# Substitutions in a minibinder against a Pelagibacter lysozyme

The target was lysozyme from Candidatus Pelagibacter sp. TMED64, possibly a single domain of the protein.

Target sequence: MNRDLVELIKEDEGCRLDMYKDTVNVWTIGYGHNLEEGIDQETAEFILSRDLEKHASELDRHKPKWRELPDNVQLVVLSMQFNMGWNRFSKFVKFWEAIENRSWAEAGRQMENSKWWNQVKTRGPKLRKILEESVEI

Starting binder sequence: SEEDRRELGELRNGYFIFLATVLGRRLAGASPAEREKIIARIESLRARTERLEARSPALREEAEALRRKVERLIAKARAQ

A model of the two together, with the target as the first chain:
């Protein structure tokens, strides 16, 4: 019964993966979800988890050995990828060279020597501190 | 299975979210109640990882490695 209702609603509402205005001019997405109501915390965390999977997959494609880095470095790299996307992150050539040579202090310097650093305010310094921290996990 | 592979990805993302919390020292600034809630969520992540390890022969090694990392993260969080 519950599954039958779900399939009926999916069929009736259709699925739009981009934001659109419905017939009464309400911002909508997906299977008729009213965006003007916002989302709850659980939904926000689910979306974040999905977005992190997508960005981690991008790193898998372009820098497959990134998962062999220390966990604190993986955290920083994934955070930067999430923030800027691969098109922008791939241009951090000297940063990536430092990461691949496991030169964490140099990688931190390259973070600071970027337009990204000036755009993210406190996030840059926080991530650099994590990057340069010795971690045994 | 595809569902199991997706679950593993979700668990790994959860691990990194909580790793950011612990490495950022957010627990040190939290109330006792907030600390307990965060640690309980990490314990829940550990339990989910253990269940995946048990039910999926194909993913067992990856799930085991992640479970051990989560266990170490719990220990680090409790020491904070």

All structures and binding outcomes here were computed, and none was measured.

## 1. Binder positions 9, 12 and 15

In silico, p.Gly9Asp + p.Arg12Lys + p.Tyr15Phe lowered affinity relative to the reference, meaning the best design so far, here the starting binder. The mutant could not be placed confidently. Binder Gly9 and Arg12 had made no steady contact, but Tyr15, also in helix 1, had hydrogen-bonded to target Asp71 and packed against Asp71 and Ile137. Phenylalanine lacks the hydroxyl, a plausible cause.

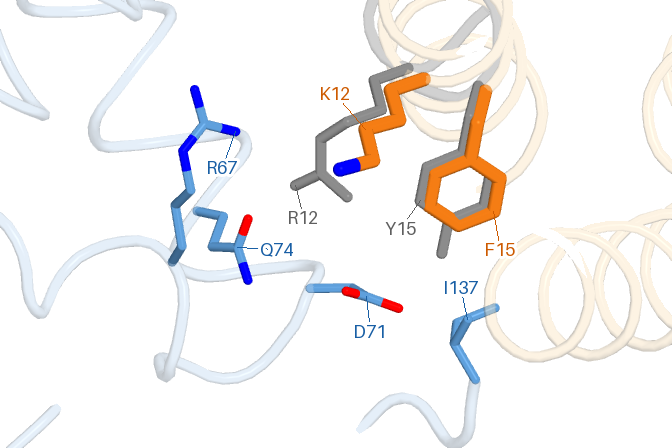
Binder p.Tyr15Phe and p.Arg12Lys near target Arg67, Asp71, Gln74 and Ile137, with old side chains gray, new ones orange and target residues blue. The close-ups each come from a single predicted structure, whose polar contacts are dashed; a bond that most other predictions lack is treated as absent in the text.

## 2. Binder positions 15, 19 and 23

Following p.Tyr15Leu + p.Leu19Met + p.Leu23Val, predicted binding was reduced, and no reliable pose emerged. In the reference, binder Leu19 lay against target Asp71 and Leu75, and Leu23 against Asn72, Ile130 and Val135. These positions share a helical face with Tyr15, so reshaping them together may have spoiled the fit despite preserving hydrophobicity.

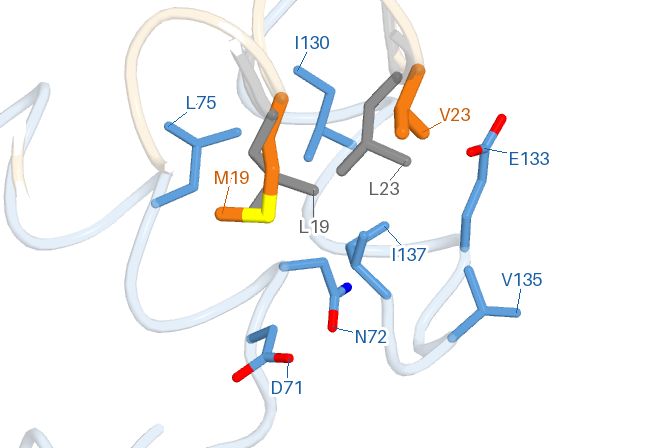
Binder p.Leu19Met and p.Leu23Val near target Asp71, Leu75, Ile130 and Val135.

## 3. Binder positions 16, 19 and 41

Consider p.Phe16His + p.Leu19Val + p.Arg41Ser. Computed affinity fell, and the pose was uncertain. Binder Phe16 had rested on target Gln74 and Leu75, while Arg41, in helix 2, had formed a salt bridge with target Glu45. A more polar ring, a shorter side chain at 19 and the missing charge could each have contributed.

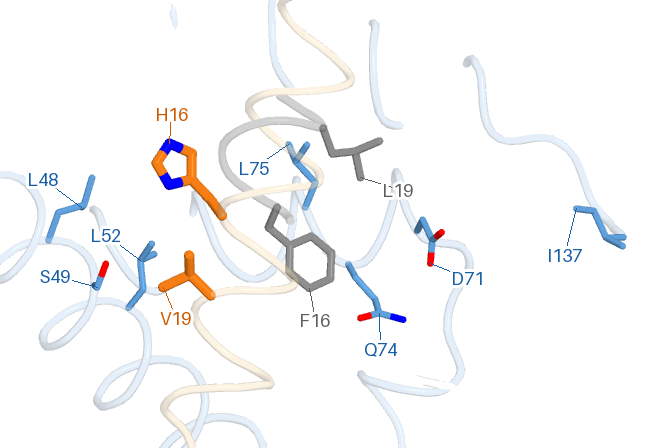
Binder p.Phe16His and p.Leu19Val near target Asp71, Gln74 and Leu75.

## 4. Binder positions 10, 12 and 19

The combination p.Glu10Arg + p.Arg12Ala + p.Leu19Phe seemed to diminish modelled affinity. Binder Glu10 had sat near the like charge of target Glu53, so arginine might have helped, but no trustworthy pose resulted. Perhaps phenylalanine was too bulky for Leu19's place against target Asp71 and Leu75.

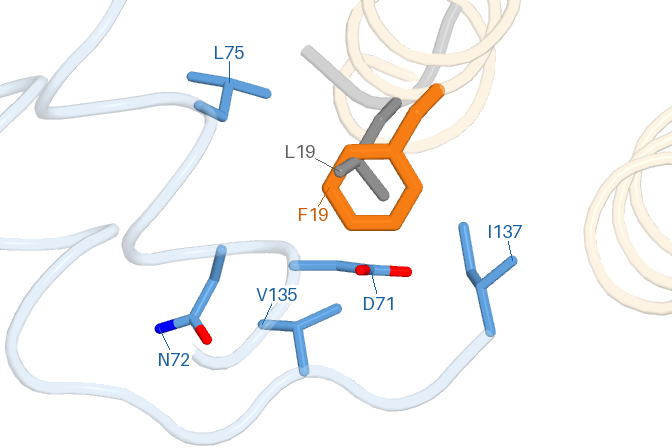
Binder p.Leu19Phe near target Asp71, Asn72 and Leu75.

## 5. Binder positions 23, 72 and 73

Introducing p.Leu23Pro + p.Arg72Met + p.Leu73Met weakened predicted binding and left the placement unresolved. In helix 3, binder Arg72 had packed against target Ile137, which Leu73 only grazed. Proline cannot donate a backbone hydrogen bond and may have distorted helix 1 where it met target Ile130 and Val135.

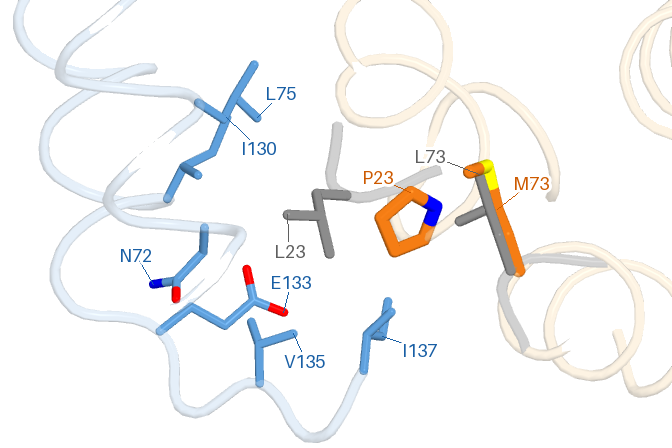
Binder p.Leu23Pro and p.Leu73Met, laid onto the earlier design's pose, near target Ile130, Val135 and Ile137.

## 6. Binder positions 14 and 17

For p.Gly14Tyr + p.Ile17Met, the computed verdict was beneficial, and this mutant became the reference. Binder Met17 kept isoleucine's contact with target Leu52 and also reached Leu48. Tyr14 brushed target Glu45, Phe46 and Ser49, where glycine had made no steady contact. Wider coverage of this target helix probably outweighed binder Leu23's lost contact with target Asn72, though neither substitution was tested alone.

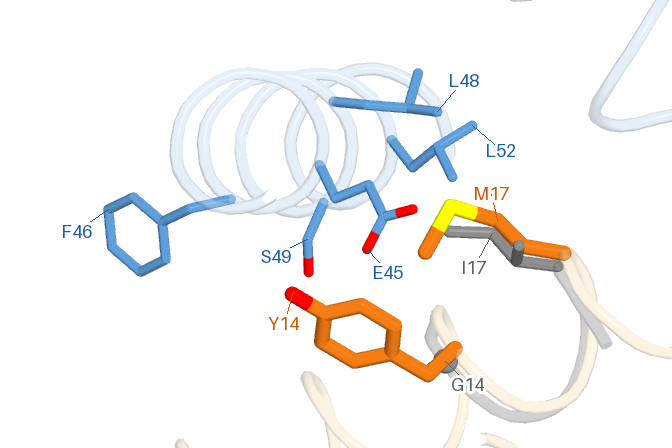
Binder p.Ile17Met and p.Gly14Tyr near target Glu45, Phe46, Leu48, Ser49 and Leu52.

## 7. Binder positions 10, 13 and 69

In silico, p.Glu10Thr + p.Asn13Thr + p.Lys69His left affinity about the same, so the reference stayed. Binder positions 10 and 13 had made only glancing contacts. Now Thr10 hydrogen-bonded to target Glu53, and Thr13 packed against Ser49, Leu52 and Glu53. In helix 3, however, binder His69 replaced lysine's salt bridge to target Asp71 with a hydrogen bond. Gains and losses may have cancelled.

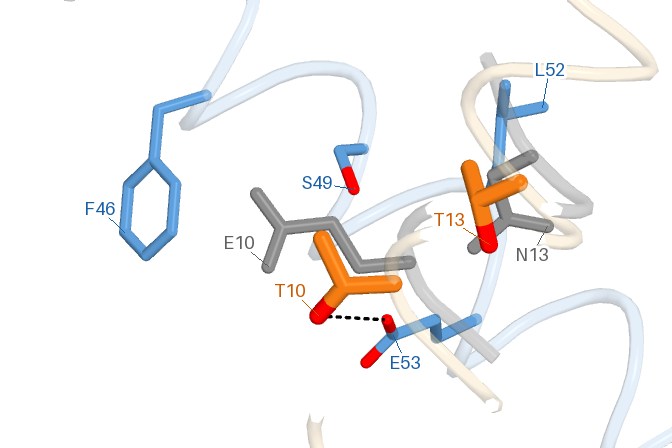
Binder p.Asn13Thr and p.Glu10Thr near target Ser49, Leu52 and Glu53.

## 8. Binder positions 15, 16 and 23

Following p.Tyr15Phe + p.Phe16Asp + p.Leu23Val, predicted binding was greatly reduced, with no dependable pose. Aspartate put a negative charge where binder Phe16 had touched target Asp71, Gln74 and Leu75, inviting repulsion and costly burial. Losing the binder's Tyr15 hydroxyl and shortening Leu23 may have compounded this.

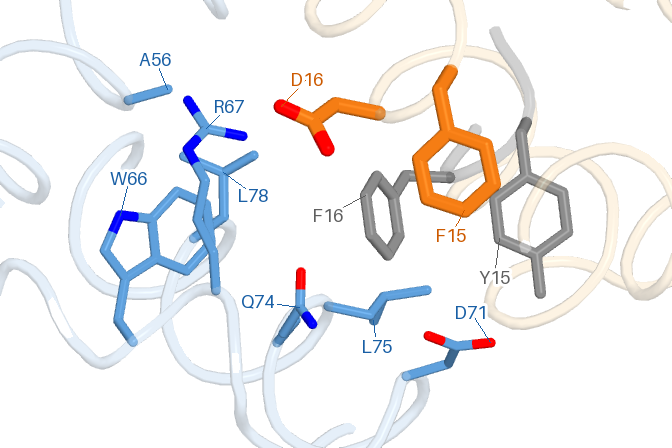
Binder p.Phe16Asp and p.Tyr15Phe near target Asp71, Gln74 and Leu75.

## 9. Binder positions 13, 20 and 69

Consider p.Asn13Gly + p.Ala20Asp + p.Lys69Arg. Computed affinity rose sharply, making this the new reference. Binder Arg69 retained the salt bridge to target Asp71 and added a hydrogen bond to Gln74, as its broad guanidinium group allows. Gly13 still only skimmed the target, and Asp20 touched target Leu75 as alanine had.

Elsewhere, binder Phe16 traded target Asp71 for Trp66, binder Glu10 and Tyr14 settled against target Phe46, and binder Met17 left target Leu52. Helix 1 may have reseated, but no single substitution could be credited.

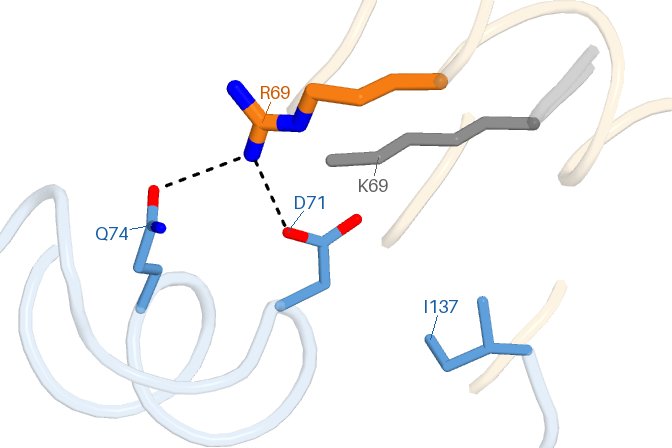
Binder p.Lys69Arg near target Asp71, Gln74 and Ile137.

## 10. Binder positions 15 and 16

The pair p.Tyr15Lys + p.Phe16Leu seemed to diminish modelled affinity severely, and no convincing complex formed. Binder Phe16 had nestled among target Trp66, Gln74, Leu75 and Leu78, a site that leucine might underfill. Lysine could in principle pair with target Asp71, but it lacks the rigid ring that positioned binder Tyr15's hydroxyl.

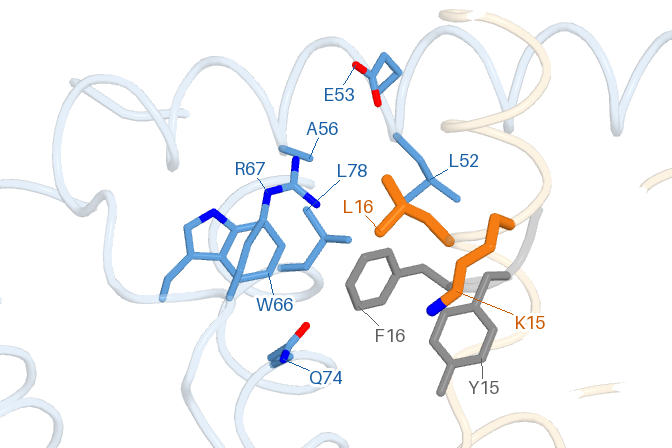
Binder p.Phe16Leu and p.Tyr15Lys near target Trp66, Gln74 and Leu78.

## 11. Binder positions 24 and 49

Introducing p.Gly24Thr + p.Thr49Val left predicted binding essentially as it was, and neither was kept. Binder Thr24 grazed target Arg123 as well as Ile130, which glycine had already skimmed. Binder position 49, in helix 2, made no steady contact either way. Both seemed peripheral, although binder Tyr14 lost its packing against target Phe46.

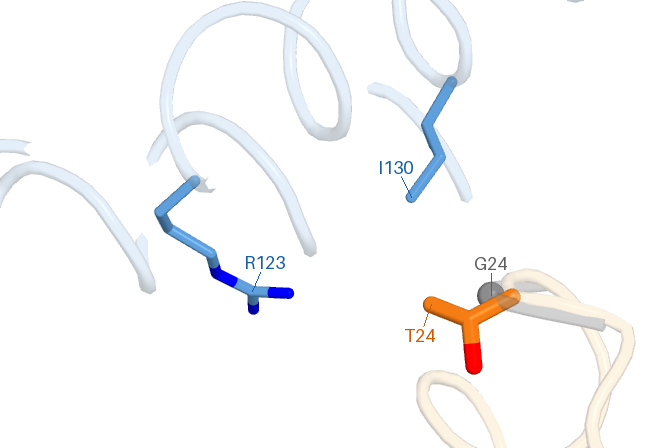
Binder p.Gly24Thr near target Arg123 and Ile130.

## 12. Binder positions 23, 25 and 76

For p.Leu23Ile + p.Arg25Ile + p.Lys76Ile, the computed verdict was beneficial, and the reference was updated. Binder Ile23 kept target Asn72 and Ile130 while exchanging Leu75 for Val135. Ile25 gave up arginine's salt bridge to target Glu133, and Ile76, like lysine, only brushed Glu136.

Binder Tyr15, Arg26 and Leu27 gained packing against target Asp71, Val135 and Lys129, respectively, while binder Tyr14 left target Phe46. A closer fit near the target's C-terminus may have outweighed the losses.

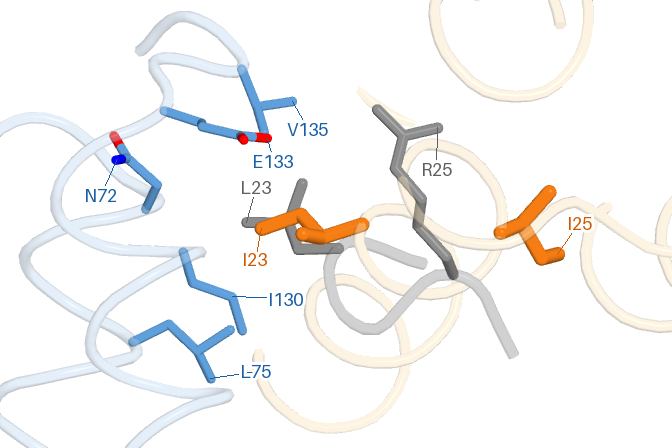
Binder p.Leu23Ile and p.Arg25Ile near target Asn72, Ile130, Glu133 and Val135.

## 13. Binder positions 14 and 19

In silico, p.Tyr14Trp + p.Leu19Met lowered affinity substantially. Binder Trp14 kept tyrosine's partners, target Glu45 and Ser49, and Met19 added target Ile137 to Asp71 and Leu75. These contacts did not explain the drop. Indirect effects might have, since binder Arg69 lost its hydrogen bond to target Gln74 and binder Ile23 left target Val135, though other contacts appeared.

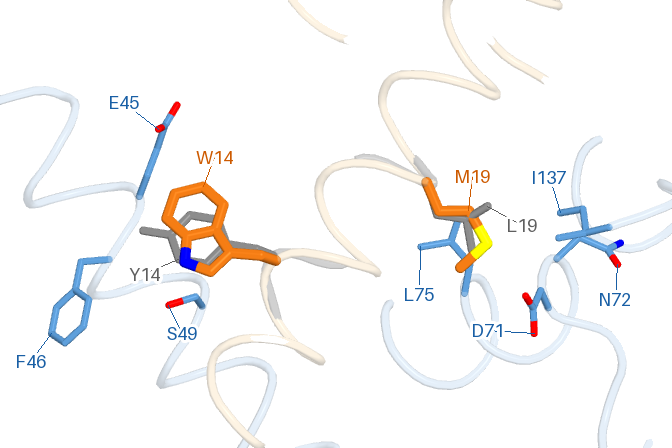
Binder p.Leu19Met and p.Tyr14Trp near target Glu45, Ser49, Asp71, Leu75 and Ile137.

## 14. Binder positions 6, 17 and 41

Following p.Arg6Lys + p.Met17Tyr + p.Arg41Leu, predicted binding was much reduced, and the binder found no secure position. Lysine preserved the positive charge that binder Arg6 had held near target Arg50. Likelier causes were a rigid ring where flexible Met17 had fitted against target Glu45, Leu48 and Ser49, and removal of binder Arg41's salt bridge to Glu45.

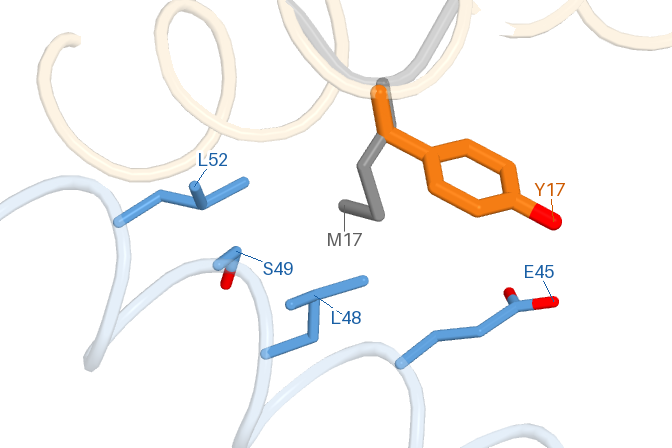
Binder p.Met17Tyr near target Glu45, Leu48, Ser49 and Leu52.

## 15. Binder positions 10, 13 and 76

Consider p.Glu10Ile + p.Gly13Tyr + p.Ile76Asn. Computed affinity fell steeply. Binder Tyr13 packed against target Leu48, Ser49 and Leu52, but Ile10 only grazed Phe46, where glutamate had packed, and Asn76 remained marginal. Binder Tyr14 lost target Glu45 and Ser49, and binder Phe16 lost target Trp66. The added ring may have displaced its neighbours.

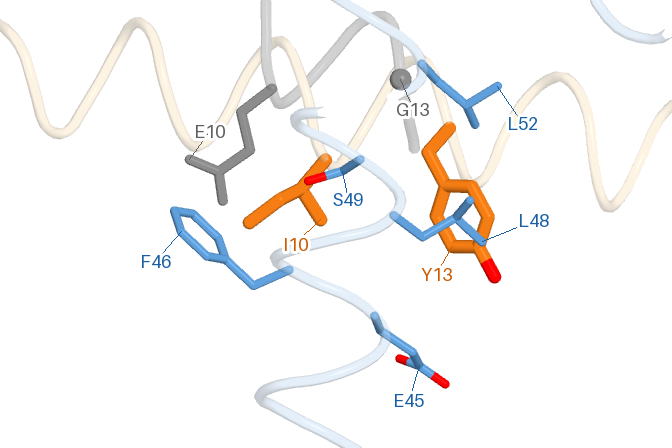
Binder p.Gly13Tyr and p.Glu10Ile near target Phe46, Leu48, Ser49 and Leu52.

## 16. Binder positions 14, 15 and 16

The combination p.Tyr14Gln + p.Tyr15Phe + p.Phe16Leu seemed to diminish modelled affinity greatly, leaving no credible pose. It removed the binder rings that had faced target Glu45 and Ser49 (Tyr14) and the Trp66 site (Phe16), along with the hydroxyl facing target Asp71. Their separate costs could not be resolved.

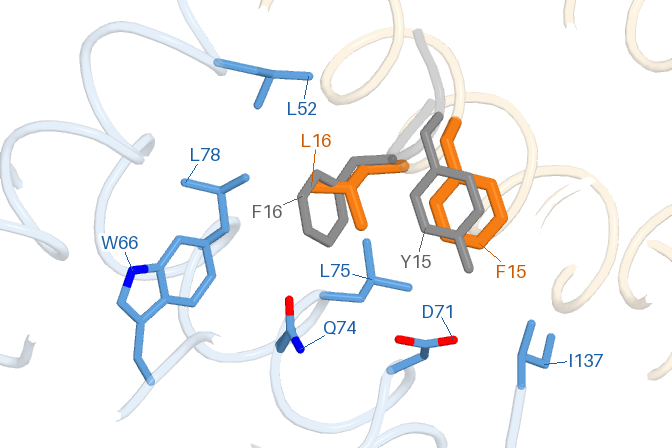
Binder p.Phe16Leu and p.Tyr15Phe near target Trp66, Asp71, Gln74 and Leu75.

## 17. Binder positions 20, 23 and 26

Introducing p.Asp20Ala + p.Ile23Leu + p.Arg26Gly weakened predicted binding. Binder Ala20 still touched target Leu75, and Leu23 gained Leu75 and Ile137 but lost Val135. Gly26 also lost target Val135, and binder Leu27 left target Lys129. Glycine may have both removed packing and loosened the helix, so the two reversions could not be judged alone.

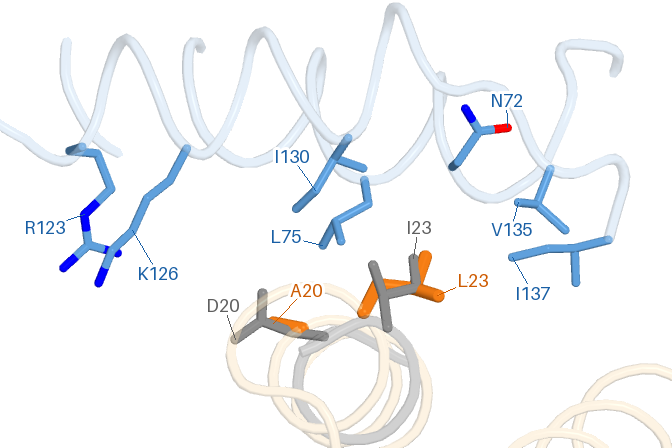
Binder p.Ile23Leu and p.Asp20Ala near target Leu75, Ile130, Val135 and Ile137.

## 18. Binder positions 15, 16 and 19

For p.Tyr15Phe + p.Phe16Tyr + p.Leu19Val, the computed verdict was strongly detrimental. Binder Phe15 and Val19 both left target Asp71 for Ile137, and Val19 also lost Leu75. Tyr16 hydrogen-bonded to target Arg67 and Gln74 and kept Leu78, but no longer packed against Trp66 or Leu75. The new polar bonds apparently could not make up for the lost central contacts.

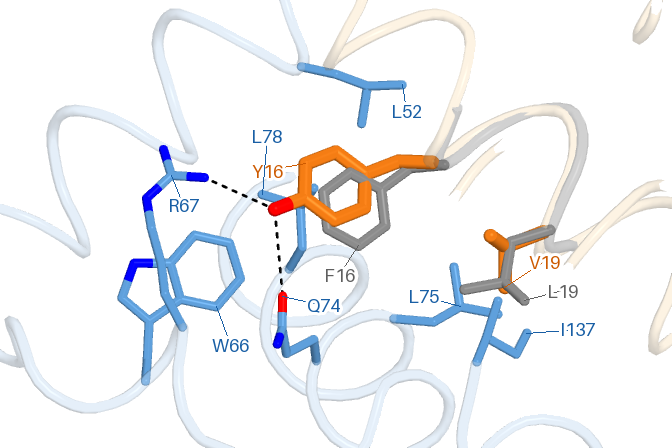
Binder p.Phe16Tyr and p.Leu19Val near target Trp66, Arg67, Gln74, Leu75 and Ile137.

## 19. Binder positions 17 and 20

In silico, p.Met17Leu + p.Asp20Lys lowered affinity sharply. Binder Leu17 kept target Glu45 but lost Leu48 and Ser49, perhaps lacking methionine's reach. Lys20 touched target Leu75 as aspartate had, so any cost of reversing the charge was not evident from the contacts.

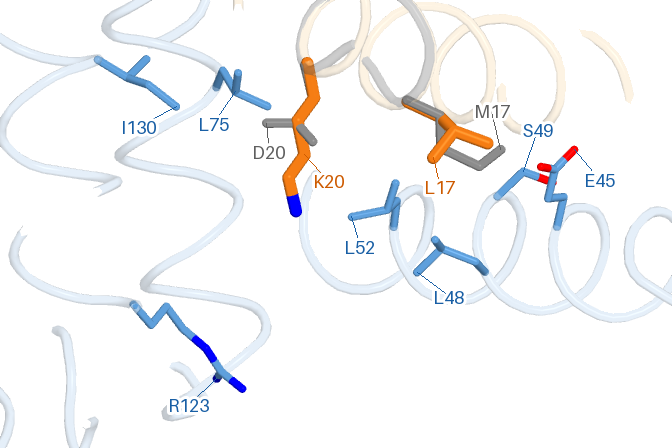
Binder p.Met17Leu and p.Asp20Lys near target Glu45, Leu48, Ser49 and Leu75.

## What the target wants from a binder

The best design was mutant 12, carrying p.Asn13Gly + p.Gly14Tyr + p.Ile17Met + p.Ala20Asp + p.Leu23Ile + p.Arg25Ile + p.Lys69Arg + p.Lys76Ile. Its interface was confidently modelled, and it was predicted to bind far better than the start.

Final binder sequence: SEEDRRELGELRGYYFMFLDTVIGIRLAGASPAEREKIIARIESLRARTERLEARSPALREEAEALRRRVERLIAIARAQ

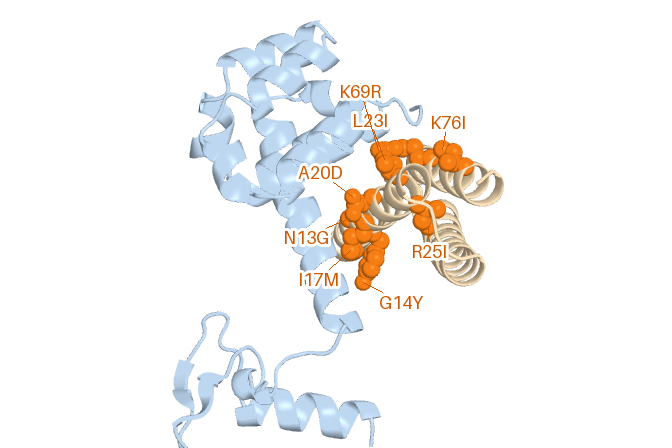
The whole final complex, with the target pale blue, the binder pale orange and side chains that differ from the start as orange spheres.

Because substitutions always came in groups, preferences at single positions remained inferences. The predictions favored an interface carried by binder helix 1. At its centre, Tyr15 offered a hydroxyl to target Asp71, Phe16 a nonpolar ring to Trp66, Gln74, Leu75 and Leu78, and Leu19 a medium-sized hydrophobic side chain to Asp71 and Leu75. Every mutant that altered any of these fared worse.

On one flank, the predictions favored binder Tyr14 and flexible Met17 along target Glu45, Leu48 and Ser49, with a small residue at binder position 13. On the other, they favored binder Ile23, Arg26 and Leu27 over target Lys129, Ile130 and Val135. Binder Arg41 and Arg69 supplied positive charges for target Glu45 and Asp71. Binder Asp20, Ile25 and Ile76 came with improvements but had no clear role.

The predictions argued against polar side chains at binder position 16, bulky rings at 13, 17 or 19, proline at 23 and glycine at 26. They also disfavored new contacts gained at the expense of those around target Trp66, Asp71, Gln74 and Leu75.